# Substitutions in a nanobody against Diablo homolog

The target is mitochondrial Diablo homolog: MASLPRRLLWSVSYIVRESFPIVSKRNCVSLLQGSWRKVLSVGVGTSLCAIPVGQRSEPTLSSESLIKRAASLVADSSSTFLSQTTYALVESLTEYTTAVYTLISLQQKYSSLLDKINSNEESAIWQVIIGARVQINQLKEQYMKYESSWQRAVSLSEMAAEAAYQSGADQASMTVRNHIQIVQTQVQGARDQAHMAEVQLAASQTEEIKRTITEDKGNPPSGGSPRNSLSEEEDIPEAYLRED

The starting nanobody, numbered sequentially like the target, is: EVQLLESGGGLVQPGGSLRLSCAASGFTFRRHIMSWVRQAPGKGPEWVSGIGPKGGSPYYADSVQGRFTISRDNSKNTLYLQMNSLRAEDTAVYYCARSYLIILLDGGIGFTVLSRGQGTLVTVSS

Predicted starting complex, target first:
């Protein structure tokens, strides 16, 4: 009785140690497609690179002017780093989200095929489901690493915006601050989609358990007891974890 | 009502074998994942083995892999556990369980126990 209390939620914390080797599918890497460049409509890049013919390189050499120009260059560089880390994080969150929905679809397909498959086919489907779960772990580790890089990029960009502001480079400062706000919104959108997928997985598993219990109660055995309408207290499910 | 009646437990010497049986009734046996769970004296429950509705995907805890074999006969609504090369640490009450597969995003794959029997005692001692 003093053993660990069962913490049975519809989304139960169970640990089953898989007996398979961790599957590192190279296909996940090929699905990380997409060049970042599509977020930047690059029709503007020509103006940013143009230098007027005959322009003197510097109208003044004061320390204040040189510091202001250096702060603007730091702001530009920080913006590039922010863009690249944002792209990597959003893509990795999207890949994770897709993998979670794929797992939901696999579980639903297994349930729908149960009466049509033999034991060898069942084993094959279970291996696919287990492999998909392993892949989700790998994708989670991947997006967490990009989360760390992205947070550093945000911090660097905030510092660059402040330095530009203090140096009188108001336009550069505002541009970076706007960029930070845009990428924070994009990342939050991707996080929300990942969270929704996780909620859907837990909901899907709970609904399948409820459906299975209801089907057993609604379909009593031939010649069996008329118990299908009994309001019996459901046994609280116990979770058992495979230990490695 | 769901009933799971375990049998086949007993006293056996180390290195010996036992075959546990579980007669199931009150639910559609062929549509459920079935598991064996054991509880040693003074310890919490431990999952031992599981098997899919069609007899596919037999799964074993590392502690019993290679020594135990789970099987089922859907025409007889019966679950089996063949236990070979028994050791003293296998001493436990063994429960037959109706289960469901739960996939945990921050853990492993779990088996929810929807129903279980009263168990059968297996004692391994010289």

Every structure and outcome here is a computed prediction, not a laboratory measurement.

## Pro53 to Ser, Phe111 to Pro, Val113 to Ile

With these substitutions, predicted affinity falls below that of the start. Originally, binder Pro53 rests against target Leu114, while Phe111 and Val113 in CDR3 pair backbones with target Tyr240 and Glu238. The variant cannot be placed reliably, so its contacts are unknown, but proline lacks an amide hydrogen and could disrupt that pairing.

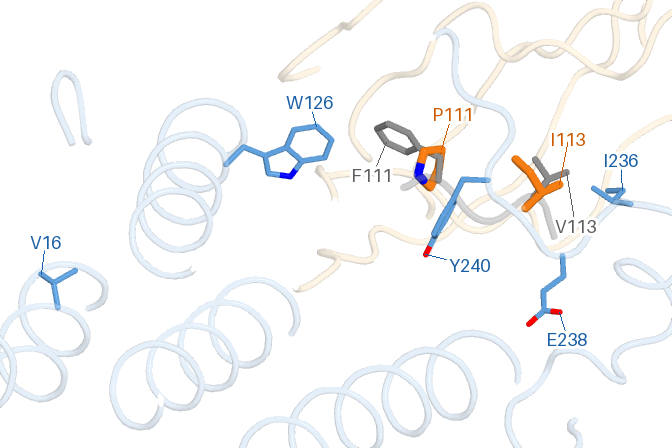
Val113 to Ile and Phe111 to Pro, old side chains gray and new orange, with target Trp126, Glu238 and Tyr240 in blue. Dashes in these pictures mark polar contacts in a single prediction; the description keeps to bonds found in a majority of the models.

## Lys54 to Ser, Gly55 to Ser, Gly107 to Asp

The effect on predicted binding, judged against the start, is a reduction. In CDR2, Lys54 hydrogen-bonds to the backbone of target Leu114 and lies along Asn118, Ser119 and Glu122. Serine appears too short to replace it. Binder Ser55 gains a hydrogen bond to target Ser119, but Asp107 in CDR3 makes little contact, and the binder shifts, losing CDR1 contacts with target Glu215 and Asp216.

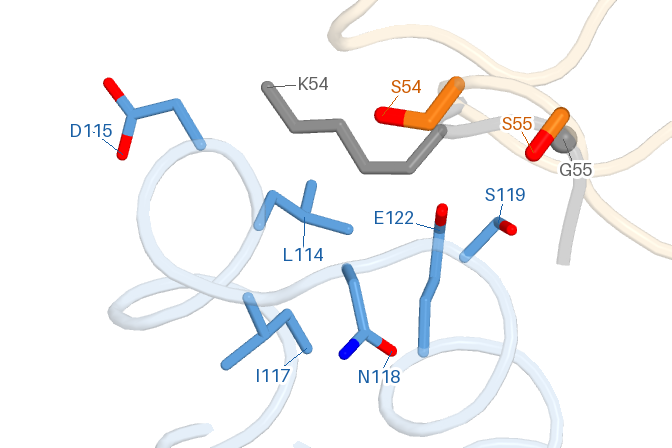
Lys54 to Ser and Gly55 to Ser, with target Leu114, Ser119 and Glu122.

## Thr112 to Tyr, Val113 to Trp

The computed consequence for complex formation is a loss, so the start is retained. Binder Tyr112 meets target Ala239 where threonine met Pro237. Binder Trp113 touches target Glu238 but lacks valine's backbone hydrogen bond to it. Two bulky rings may fit poorly along this target strand.

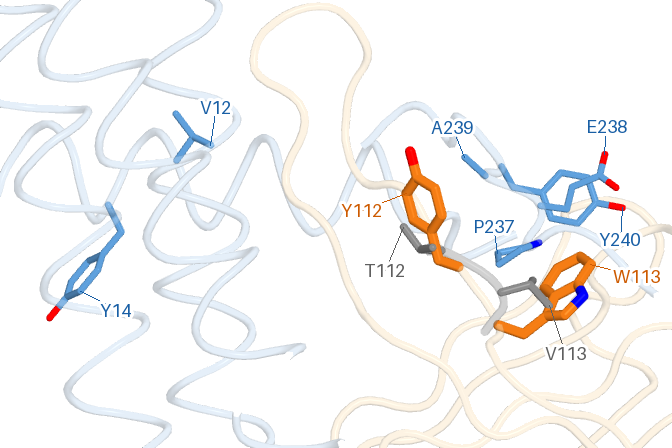
Val113 to Trp and Thr112 to Tyr, with target Pro237 through Tyr240.

## Gly52 to Tyr, Ile109 to Arg

This variant may well bind as tightly as the start, by prediction, and is not kept. Tyr52 in CDR2 reaches target Glu122 and Trp126, which glycine only grazes. Arg109 in CDR3 gives up isoleucine's packing against target Ile130 and Arg133. Gain and loss may cancel, although the binder also shifts.

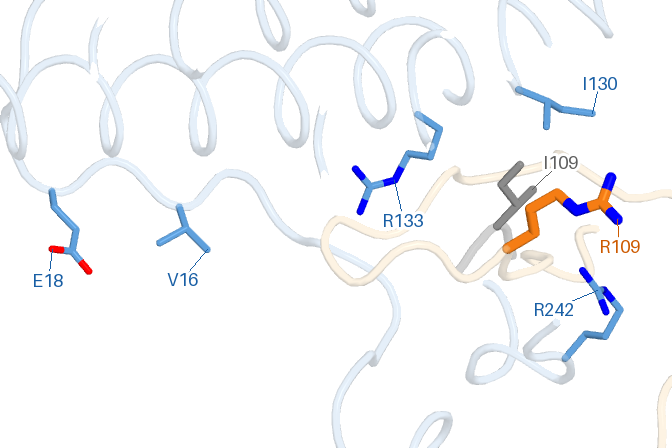
Ile109 to Arg, with target Ile130, Arg133 and Arg242.

## Tyr59 to Asn, Phe111 to Trp

Next to the start, this variant is predicted to bind worse. Binder Trp111 preserves phenylalanine's contact with target Trp126 and its backbone bond to Tyr240. Asn59 in CDR2, however, finds no stable partner where tyrosine lay against target Arg242, which may account for the decline.

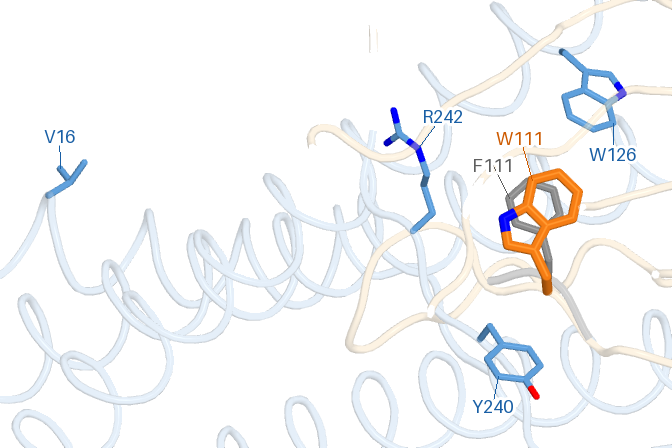
Phe111 to Trp, with target Trp126 and Tyr240.

## Gly52 to Met, Gly110 to Arg

Versus the start, this pair is expected to bind better, and it becomes the best design so far. Both glycines made only glancing contact. Binder Met52 now packs against target Glu122 and Trp126, while Arg110 in CDR3 lies against target Tyr240 and forms a salt bridge with Glu238. The binder resettles, and its Ile109 pairs backbones with target Leu241. Filling space and matching charge plausibly both help, but this step cannot separate them.

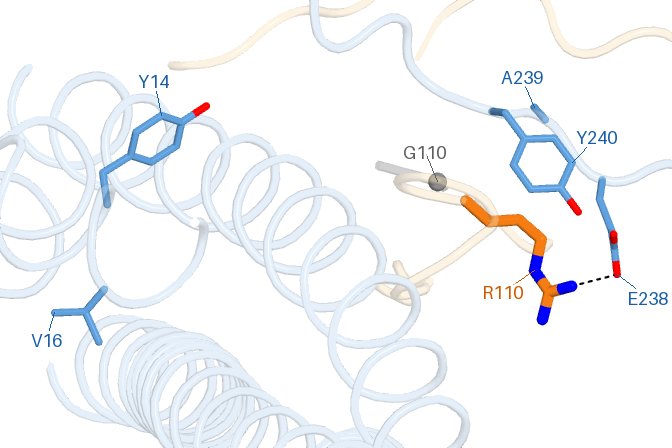
Gly110 to Arg, with target Glu238 and Tyr240.

## Ser57 to Thr, Tyr59 to Val, Ile103 to His

With these substitutions, predicted affinity rises over the best design so far, and all three are carried forward. His103 in CDR3 keeps isoleucine's contacts with target Leu103, Gln107, Arg133 and Gln205, reaches Trp126, and hydrogen-bonds to Arg133. A polar ring seems suited to this partly polar helical surface. Binder Thr57 meets target Trp126 more fully than serine, and binder Val59 exchanges target Ile130 and Leu241 for Arg242. The gain comes despite lost backbone bonds from CDR3 to target Arg133.

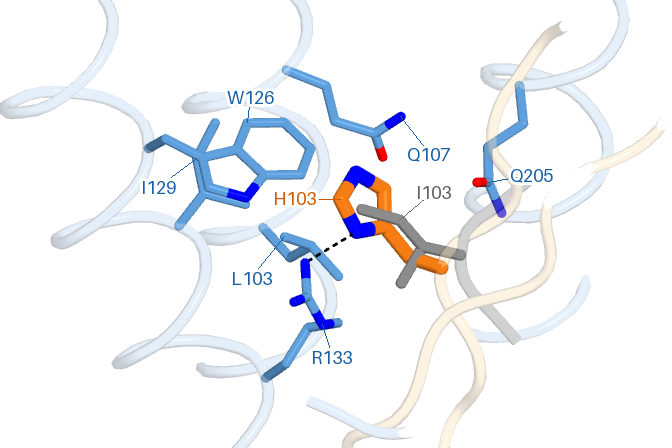
Ile103 to His, with target Leu103, Gln107, Trp126, Arg133 and Gln205.

## Ile102 to Arg, Ile109 to Phe

The modelled effect on binding, judged against the best design so far, is neutral, and neither substitution is kept. Binder position 102 only brushes target Gln205 with either side chain. Binder Phe109 retains target Arg133 and adds contacts with Leu241 and Glu243, with no evident benefit.

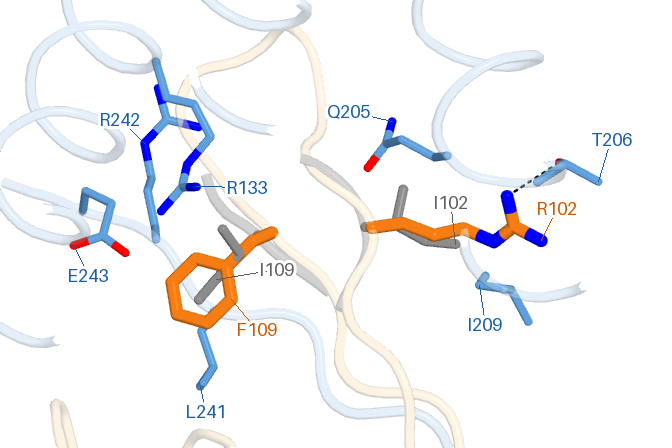
Ile109 to Phe and Ile102 to Arg, with target Arg133, Gln205 and Leu241.

## Pro53 to Met, Leu105 to Trp

The predicted consequence for complex formation is a large loss against the best design so far. Binder Met53 still touches target Leu114. Leu105 in CDR3 contacts target Ile136 and Glu198, whereas tryptophan keeps only Glu198. The binder shifts, and its His103 loses target Leu103. The larger ring may displace the loop, though neither substitution is tested alone.

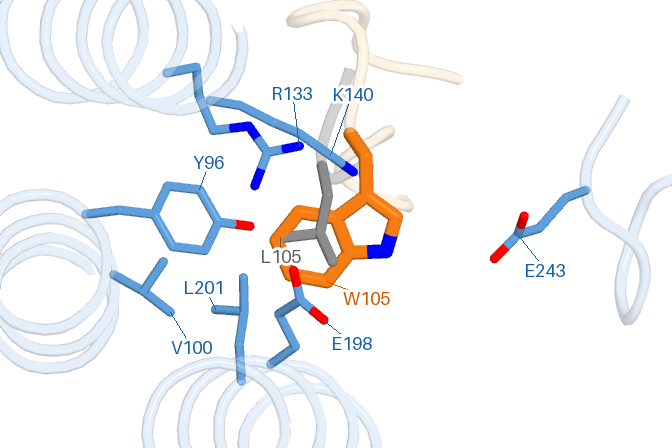
Leu105 to Trp, with target Arg133, Glu198 and Leu201.

## Lys54 to Arg, Val59 to Tyr

The prediction is that this variant may well bind more tightly than the best design so far, and both substitutions are kept. Binder Arg54 preserves lysine's hydrogen bonds to target Leu114 and Glu122 and adds a salt bridge with Asp115. Where valine touched target Arg242, the restored binder Tyr59 packs against target Leu241 and hydrogen-bonds to Trp126 and Glu243. Both side chains may profit from carrying a polar group farther out.

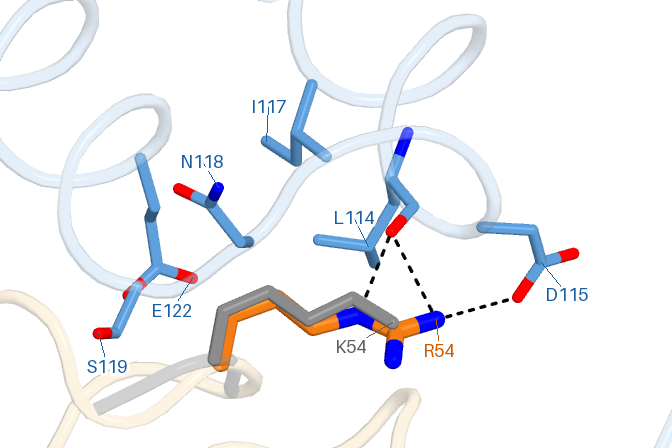
Lys54 to Arg, with target Leu114, Asp115 and Glu122.

## Arg54 to Asn, Tyr100 to Val

Next to the best design so far, this variant is modelled to bind about equally well and is not kept. Binder Asn54 loses the salt bridge but still hydrogen-bonds to target Leu114 and Glu122, suggesting that charge is dispensable here. Binder Val100, like tyrosine, rests against target Ile209.

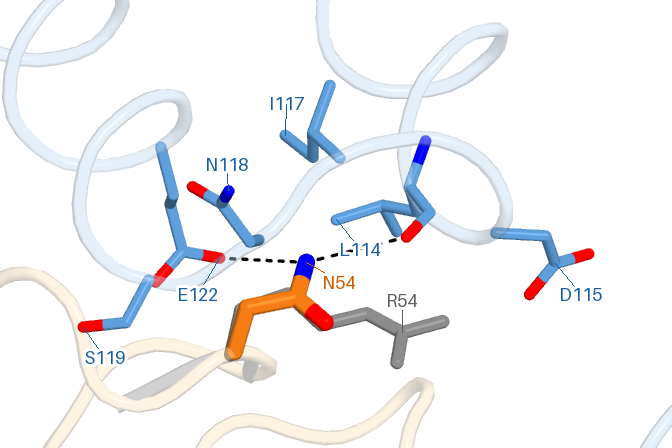
Arg54 to Asn, with target Leu114, Asp115 and Glu122.

## Pro53 to Gln, Tyr100 to Phe

Versus the best design so far, this pair is predicted to bind about as well and is set aside. Binder Gln53 maintains contact with target Leu114 and adds hydrogen bonds to Tyr110 and Glu122, though binder Arg31 loses target Leu114. Binder Phe100 still meets target Ile209, so the hydroxyl appears unnecessary.

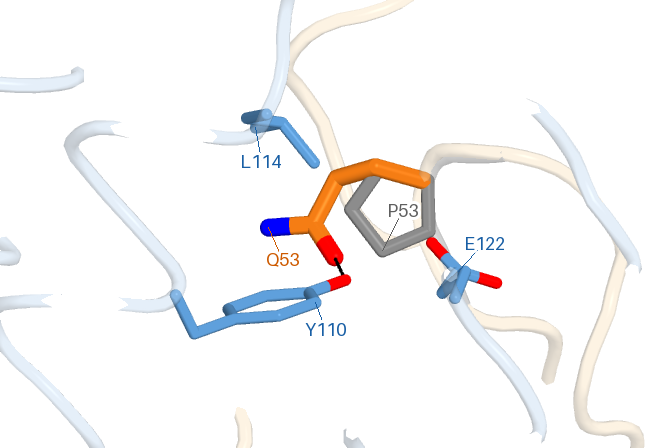
Pro53 to Gln, with target Tyr110, Leu114 and Glu122.

## Phe27 to Trp, Gly56 to Asp, Ile102 to Phe

With these substitutions, computed affinity falls below that of the best design so far. Trp27 in CDR1 stays against target Asp216, and Phe102 in CDR3 gains packing against target Gln205 and Ile209. Binder Asp56 touches target Ser119 and Ser123, but the backbone bonds from binder positions 55 and 56 to target Glu122 disappear. This turn may need glycine's flexibility, or may suffer from a negative charge near that glutamate.

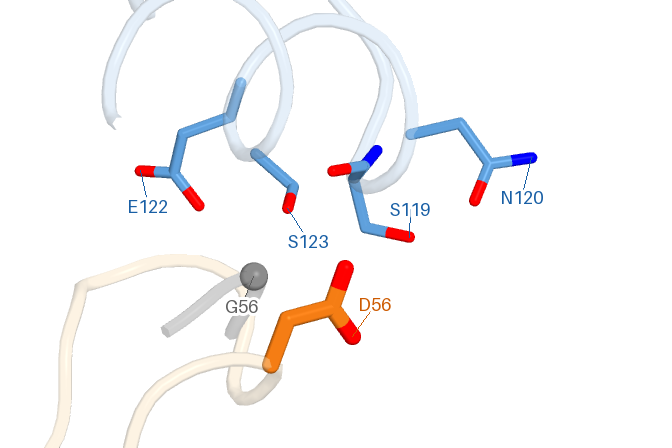
Gly56 to Asp, with target Ser119, Glu122 and Ser123.

## Met52 to Gly, Pro53 to Ala

The effect on predicted binding, judged against the best design so far, is a reduction. Binder Ala53 preserves contact with target Leu114, but removing the binder's Met52 side chain forfeits packing against target Tyr110 and Trp126, the likelier cause.

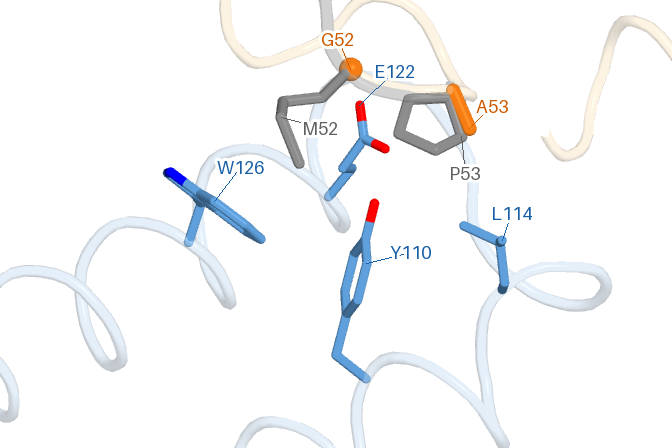
Pro53 to Ala and Met52 to Gly, with target Tyr110, Leu114 and Trp126.

## The resulting design

The best design overall is: EVQLLESGGGLVQPGGSLRLSCAASGFTFRRHIMSWVRQAPGKGPEWVSGIMPRGGTPYYADSVQGRFTISRDNSKNTLYLQMNSLRAEDTAVYYCARSYLIHLLDGGIRFTVLSRGQGTLVTVSS

It carries Gly52 to Met, Lys54 to Arg, Ser57 to Thr, Ile103 to His and Gly110 to Arg. Its interface is modelled with confidence, and it is predicted to bind far better than the start.

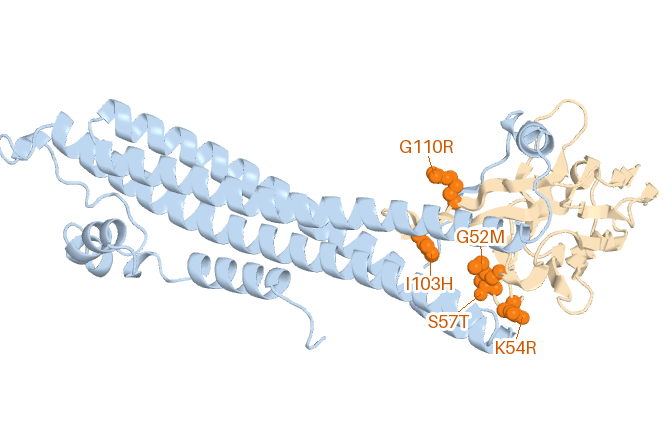
The whole complex, target pale blue and binder pale orange, with side chains that differ from the start as orange spheres.

## What this target wants

Because the substitutions come in groups, preferences at single positions are inferences. In CDR2, the predictions favor hydrophobic Met52 and compact Thr57 against target Trp126, a hydrogen-bond donor at 54 that reaches the backbone of target Leu114, Gly56 beside target Glu122, and Tyr59 against target Leu241. In CDR3, they favor the polar ring of His103 near target Gln107 and Arg133, and a positive side chain at 110 near target Glu238. The unvaried binder Arg30, Arg31 and Arg98 complement target Asp115, Glu215 and Asp216.

Binder position 100 appears to accept several hydrophobic side chains. The predictions disfavor combinations that put glycine at binder position 52, serine at 54, aspartate at 56, asparagine at 59, proline at 111 or bulky rings at 112 and 113, and most strongly the pairing of Met53 with Trp105.